User: This site on a WbqC-like protein from the PVC group is a largely helical surface where phenylalanines and a methionine lie among charged side chains. How can a nanobody cover the greasy part while satisfying the charges around it?

The target sequence is: MTCVAGHQPNLYPYGGFFAKAASVDVFVIVDNTQYVKKEYHNRNRIRMSDGSVQWLSIPVKNSGRYKQAINAVEIDNSKNWRHVHERTLFLNYKKAEHFDFFYPRIEEMLRREWVMLADFNISFIRMCFDMLEIRTPLKVASSEGISGASTLLILDICRKTGSESYLHGKHSADYVDFDLLGSAGVRNRIQDYSACPYGQPAGGFAPNLSIIDIFFNCGPMSRELVMKGNSIRELSGPAL

The starting nanobody is: EVQLVESGGGLVQAGGSLRLSCVASGIDVSKVIMAWYRQPPGNERDWVATIYQSRTLYADSVKGRFTVSRDNAKNTLYLQMNSLEPEDTATYYCWDSKSRIWGQGTLVTVSS

Backbone model:
Amino acid sequence: MTCVAGHQPNLYPYGGFFAKAASVDVFVIVDNTQYVKKEYHNRNRIRMSDGSVQWLSIPVKNSGRYKQAINAVEIDNSKNWRHVHERTLFLNYKKAEHFDFFYPRIEEMLRREWVMLADFNISFIRMCFDMLEIRTPLKVASSEGISGASTLLILDICRKTGSESYLHGKHSADYVDFDLLGSAGVRNRIQDYSACPYGQPAGGFAPNLSIIDIFFNCGPMSRELVMKGNSIRELSGPAL
Amino acid sequence: EVQLVESGGGLVQAGGSLRLSCVASGIDVSKVIMAWYRQPPGNERDWVATIYQSRTLYADSVKGRFTVSRDNAKNTLYLQMNSLEPEDTATYYCWDSKSRIWGQGTLVTVSS
């Protein structure tokens, strides 16, 4: 039974994103839904050397661009964001145990020129699949002709990938019609991700930061840590 | 007290292959992050590949063509370079995360 999940292409996603991707047979990047300011599309959180949690953001061209799709978002390259990201990561993570394991790879990415937000995000996600040894095929919704919204988007993902099961996020009940999916033959599964603690140089533990924090602090052990926090339950039990 | 000695560089035609070696002393190559870097003539040193425990990472420009490996019994790091291109011309350096020193490097020249 083939299981699929979809997710918008977040910037520097957290561990739960990759735990979901590793737990399915096909993973679909939903690049053709609406860009939303204050979501994780152009920003995510990291731990600063002083212990504070801060946003690391890619500036984007959004003024006057009502309801633009994520894959249409242009990076605002009038800002020197690549240098800002490089310096911020170096200064705050240079003493992390596994800094040298990961930093050269992200530095190489940041040295390239990037025009579209989704292209950067998808390239980073593919790099993370490699680093986490996630062998799940990664598909891009716009390239697969996948469309729709909400529940109908999920149904189209299942049909276009030939999948009979869908792995939902924790909060999917807020907007997904599980009965509609069930009547269409889709088995519903729910991911419940809980970040497992790991050492952070500033002490204490700030959960659910960007995967970057896990890579720098845990290095090759990052996959094991990410998967340990992941649990999956069947939604439709015997009532089916 | 850590020493890293690169060898195996030379002149090779485009499409050819070379194998570089880095013999280490004063560290255990199996216990640290080991990496290859390269410095093209007149340019900055660029990351090529990393090996740590059972994991390897590659720069996109070399992925699929280069393979990093190690022989723990000989305390030696290797870089197998296949399908060489003129832009691979550089001095290649071995590096380890514990000492953070560079070897003296070995020159690779790829002619068209």

Advisor: It needs nonpolar contact in the middle and complementary charges at the rim. The starting binder's I33 in CDR1 and Y52, R55 and L57 in CDR2 surround target F101, while its CDR3 meets target D100. Numbering is sequential along each chain, without an antibody scheme. All structures and binding outcomes here come from computation, not measurement.

User: What happens with T50F+R55K in the binder's CDR2?

Advisor: Predicted affinity is much lower, and no reliable binding mode emerges. Binder T50 only grazes target F101, yet a phenyl ring may not fit there. Lysine keeps the charge of binder R55 but may not reproduce its hydrogen bonds to the backbone of target D130 and M131.

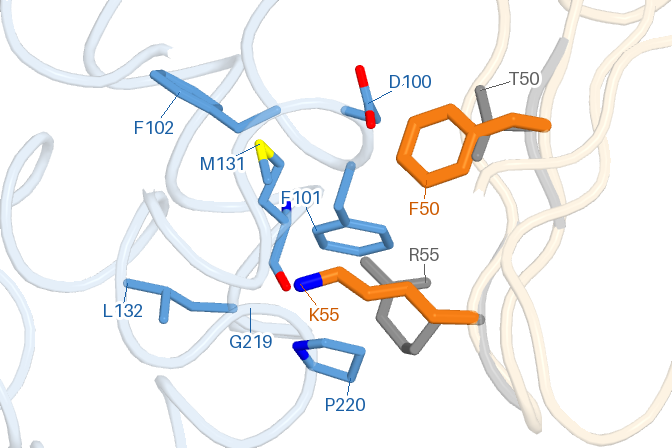
T50F+R55K is overlaid on the earlier pose near target F101 and M131, with old side chains gray, new ones orange and target residues blue. The close-ups each come from a single predicted structure, whose polar contacts are dashed; the text counts only contacts that most of the models share.

User: And L57K+R100N?

Advisor: This candidate also has much lower predicted affinity, with its placement uncertain. Binder L57 lies against target F101 and M131, an awkward setting for a charge. Asparagine also cannot replace the salt bridge from binder R100 to target D100. Either change could be responsible.

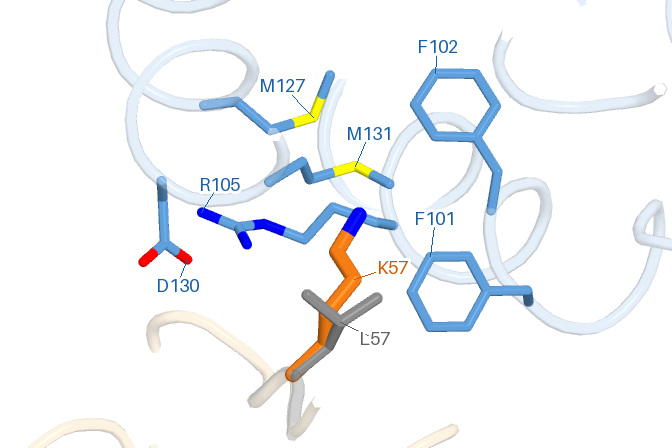
L57K is overlaid on the earlier pose beside target F101, F102 and M131.

User: What about Y52F+R55Y?

Advisor: Predicted affinity falls sharply, leaving no dependable pose. Binder Y52, which touches target H98, F101 and P220, loses its hydroxyl. At binder position 55, a rigid ring replaces a flexible chain and may fit poorly.

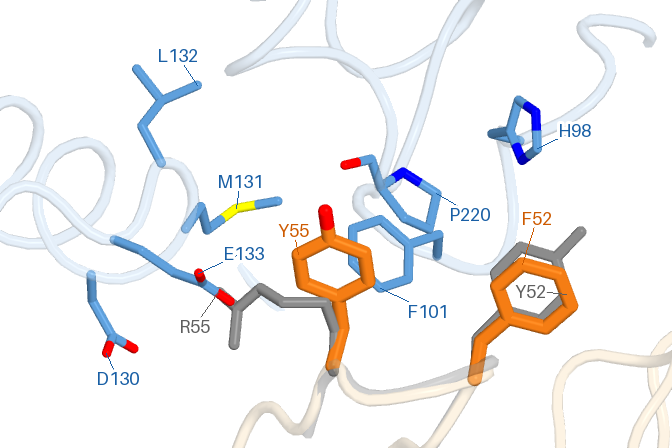
Y52F+R55Y is overlaid on the earlier pose near target H98, F101 and E133.

User: How does I33M+W95K fare?

Advisor: It is far lower in predicted affinity and has no settled pose. Binder I33 contacts target D100 and F101, and binder W95 rests on target D100. Lysine could pair with that aspartate, but may be a poor substitute for tryptophan's broad ring.

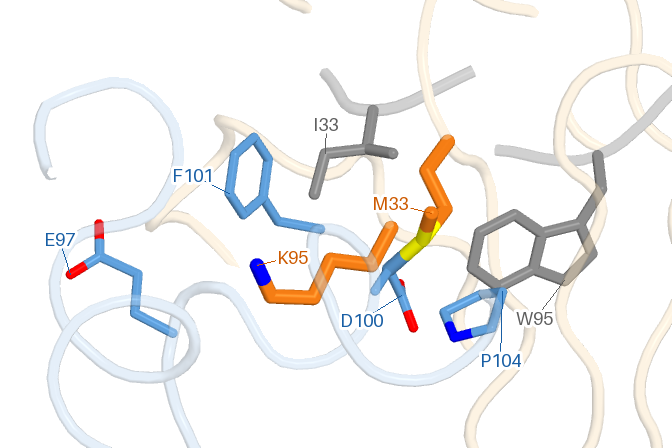
I33M+W95K is shown with target D100, F101 and P104.

User: What does Y52H+R55M do?

Advisor: Predicted affinity is higher, making this the best design so far. Binder H52 keeps target F101 but gives up H98 and P220. Binder M55 trades arginine's backbone hydrogen bonds, M131 contact and salt bridge to target E133 for contact with target F101 and P220, while binder L57 now reaches target F102. Closer nonpolar packing may outweigh the lost polar bonds, though neither mutation can be credited alone.

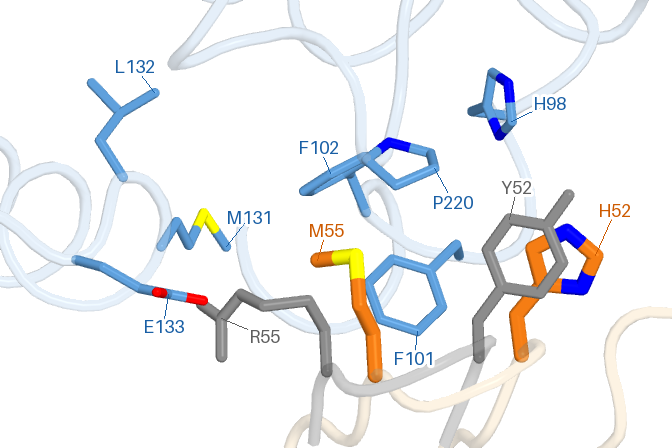
Y52H+R55M is shown with target H98, F101, E133 and P220.

User: Building on that, what about I33L+M55V?

Advisor: The predicted affinity is much lower, and the pose becomes unreliable. Valine may be too short to span target F101 and P220 as binder M55 does. Leucine moves the branch point of binder I33, possibly spoiling its fit against target D100 and F101.

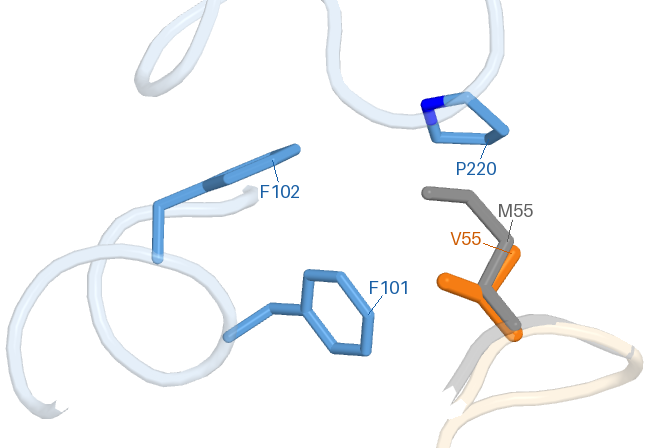
M55V is overlaid on the earlier pose near target F101, F102 and P220.

User: And T50L+A59G?

Advisor: Again predicted affinity is far lower, without a credible pose. Binder T50 now sits against target F101, so leucine may crowd it. Binder A59 hardly meets target E108, but glycine could loosen the backbone there.

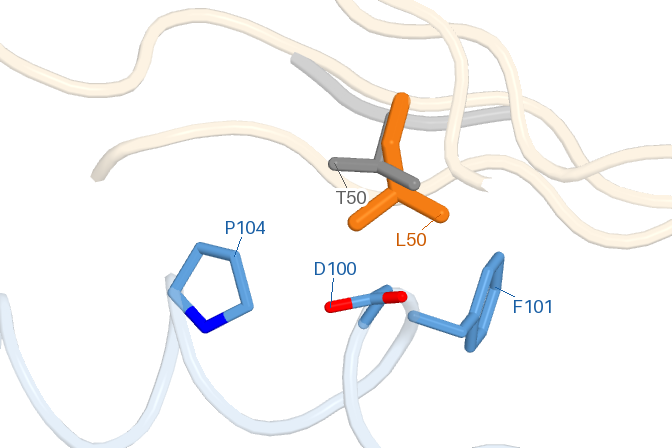
T50L is overlaid on the earlier pose beside target D100, F101 and P104.

User: What comes of L57M+S97K?

Advisor: Predicted affinity is lower. Binder M57 keeps leucine's contacts with target F101, F102 and M131 and adds R105. Binder K97 turns serine's contact with target D100 into a salt bridge, but binder W95 loses its hold on that residue. The exposed ion pair may not compensate for this loss.

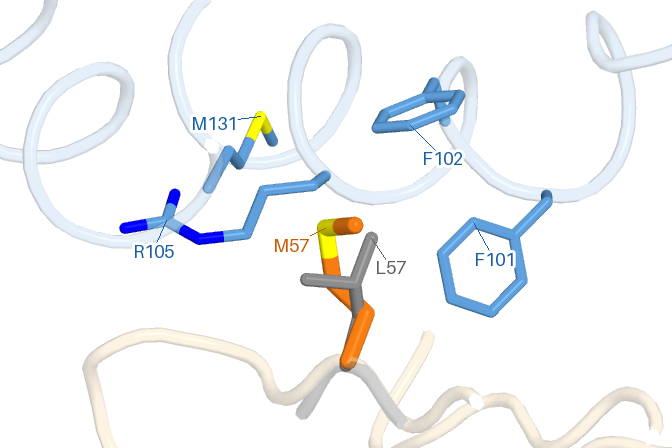
L57M is shown among target F101, F102, R105 and M131.

User: How about M55Y+S97W?

Advisor: With these two rings, predicted affinity is much lower and no convincing complex forms. Tyrosine may fit target F101 and P220 less well than the pliable binder M55, and tryptophan may be too bulky where binder S97 meets target D100.

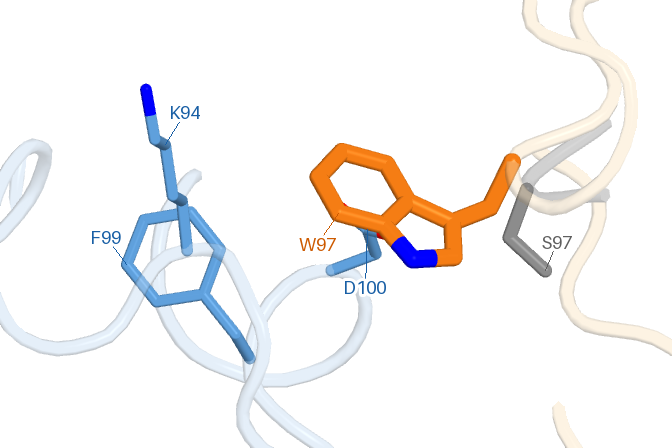
S97W is overlaid on the earlier pose near target K94, F99 and D100.

User: What about T50S+T56A?

Advisor: This pair gives higher predicted affinity and becomes the best design so far, retaining H52 and M55. Binder S50 still contacts target F101, and binder A56 only brushes it, as threonine does. Binder M55 gains target F102. Trimming these side chains may let CDR2 settle closer.

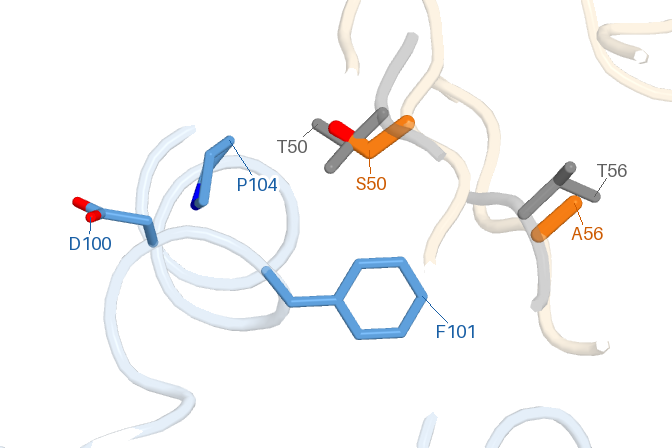
T50S+T56A is shown with target D100, F101 and P104.

User: From there, what does L57F+S97R do?

Advisor: Predicted affinity drops a long way, and the pose is unresolved. Phenylalanine is hydrophobic but may overfill the space binder L57 occupies among target F101, F102 and M131. Binder S97 is only marginally in touch with target D100, and arginine could crowd its neighbours.

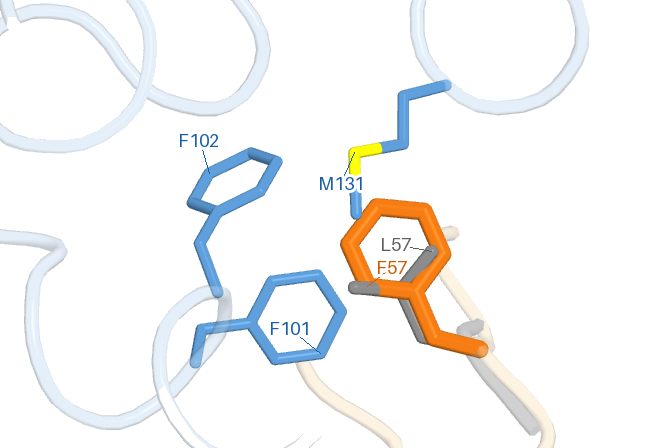
L57F is shown beside target F101, F102 and M131.

User: And M55I+W95R?

Advisor: The result is lower predicted affinity. Binder I55 keeps target F101 and P220 but loses methionine's contacts with F102 and M131, consistent with its shorter reach. Binder R95 finds no stable partner in place of tryptophan's contact with target D100. Binder R100 gains a hydrogen bond to the backbone of target K94, apparently too little to compensate.

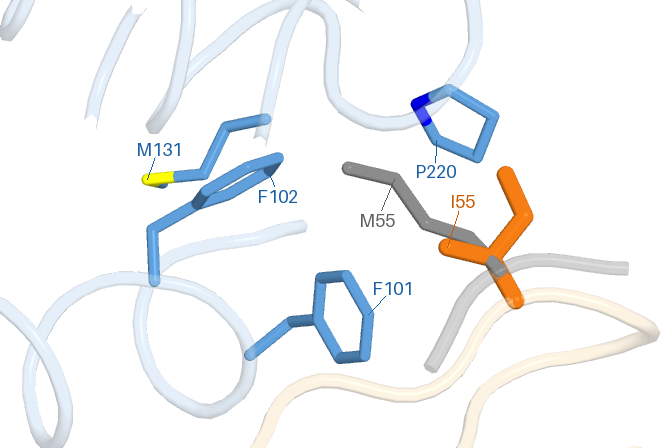
M55I is shown with target F101, F102, M131 and P220.

User: What happens with L57R+K98A?

Advisor: Predicted affinity is much lower, with no trustworthy placement. Binder K98 has no lasting target contact to lose, so suspicion falls on replacing binder L57 with a charge amid target F101, F102 and M131, although that mutation is not isolated.

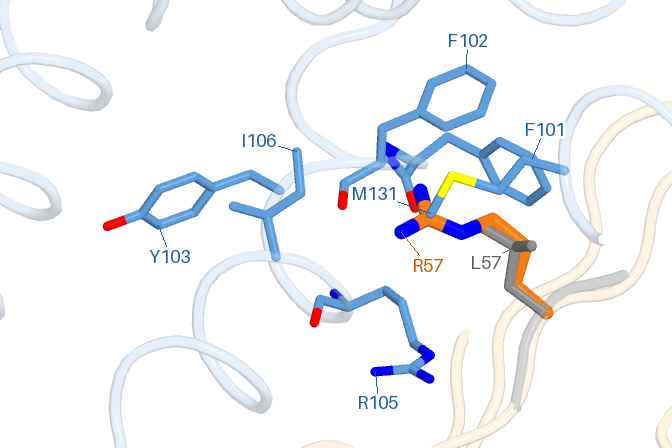
L57R is overlaid on the earlier pose near target F101, F102, R105 and M131.

User: How does S50T+Q53K compare?

Advisor: It has far lower predicted affinity. Binder T50 touches target F101 as serine does, while binder K53 loses glutamine's faint contact with target P220. Binder M55 lets go of target F102, and the backbone of binder Y58 loses a hydrogen bond to target R105. The restored methyl group may push CDR2 outward, though the lysine could contribute.

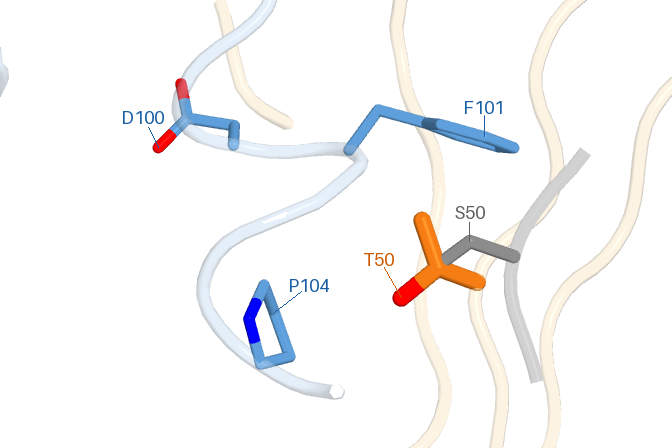
S50T is shown beside target D100, F101 and P104.

User: What about I33F+Y58W?

Advisor: Predicted affinity is much lower, and the binding mode is uncertain. Phenylalanine may be too large for binder I33's place against target D100 and F101. Binder Y58 bonds to target R105 through its backbone, so the contacts do not explain any effect of tryptophan.

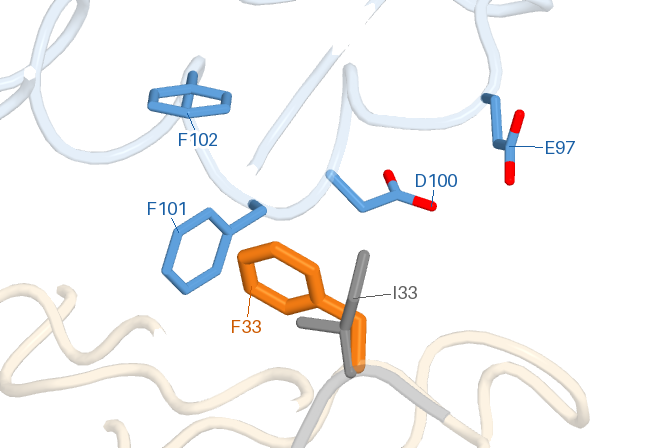
I33F is overlaid on the earlier pose near target D100, F101 and F102.

User: And L57Y+W95L?

Advisor: Here too predicted affinity is far lower, with no firm pose. Tyrosine brings bulk and a hydroxyl into binder L57's nonpolar contact with target F101, F102 and M131. Leucine offers target D100 less surface than binder W95 does.

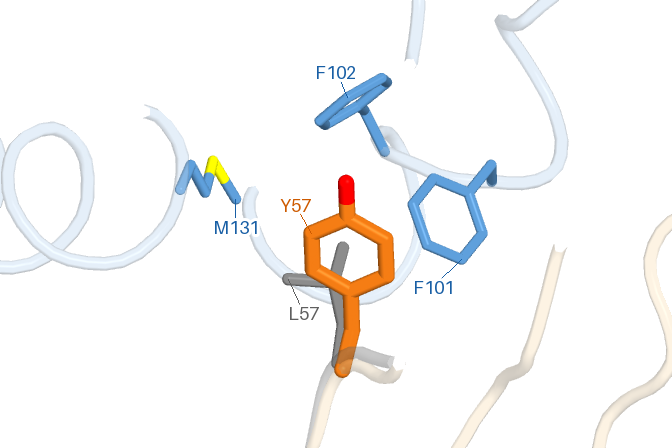
L57Y is shown beside target F101, F102 and M131.

User: Which design is best overall?

Advisor: The one carrying T50S+Y52H+R55M+T56A. Its predicted affinity is much higher than the starting nanobody's, though the modelled interface is only moderately certain.

Its sequence is: EVQLVESGGGLVQAGGSLRLSCVASGIDVSKVIMAWYRQPPGNERDWVASIHQSMALYADSVKGRFTVSRDNAKNTLYLQMNSLEPEDTATYYCWDSKSRIWGQGTLVTVSS

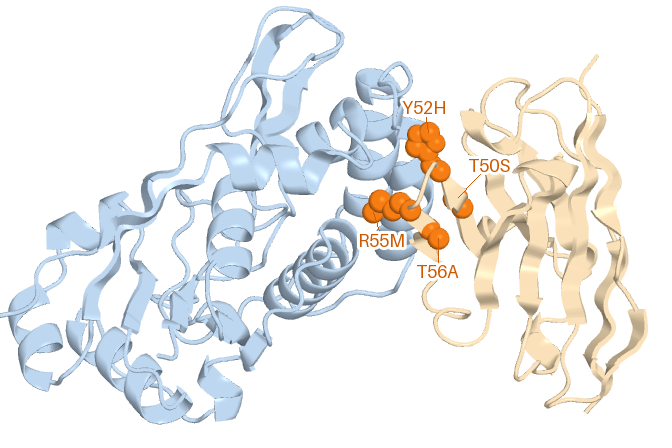
The whole final complex shows the target in pale blue and the binder in pale orange, with side chains that differ from the start as orange spheres.

User: So what does this target want from a binder?

Advisor: The predictions favor a close, mostly nonpolar fit around target F101, extending to F102, M131 and P220. On the binder, that means flexible methionine at 55, leucine at 57, isoleucine at 33 and histidine at 52, with small residues at 50 and 56. At target D100, they favor keeping binder W95 and the salt bridge from binder R100.

At the rim, binder W47 covers target P104 and R105, the backbone of binder Y58 bonds to target R105, binder D60 pairs with target R105 and R112, and binder K63 pairs with target D130. No candidate alters W47, D60 or K63, so their importance rests on modelled contacts alone.

Since every candidate changes two residues, the warnings for individual positions are inferences. On the binder, the predictions disfavor bulk at 50 and 97, rings at 33, 55 and 57, shorter branched chains at 55, charge at 57, and giving up the W95 contact for a positive charge near target D100.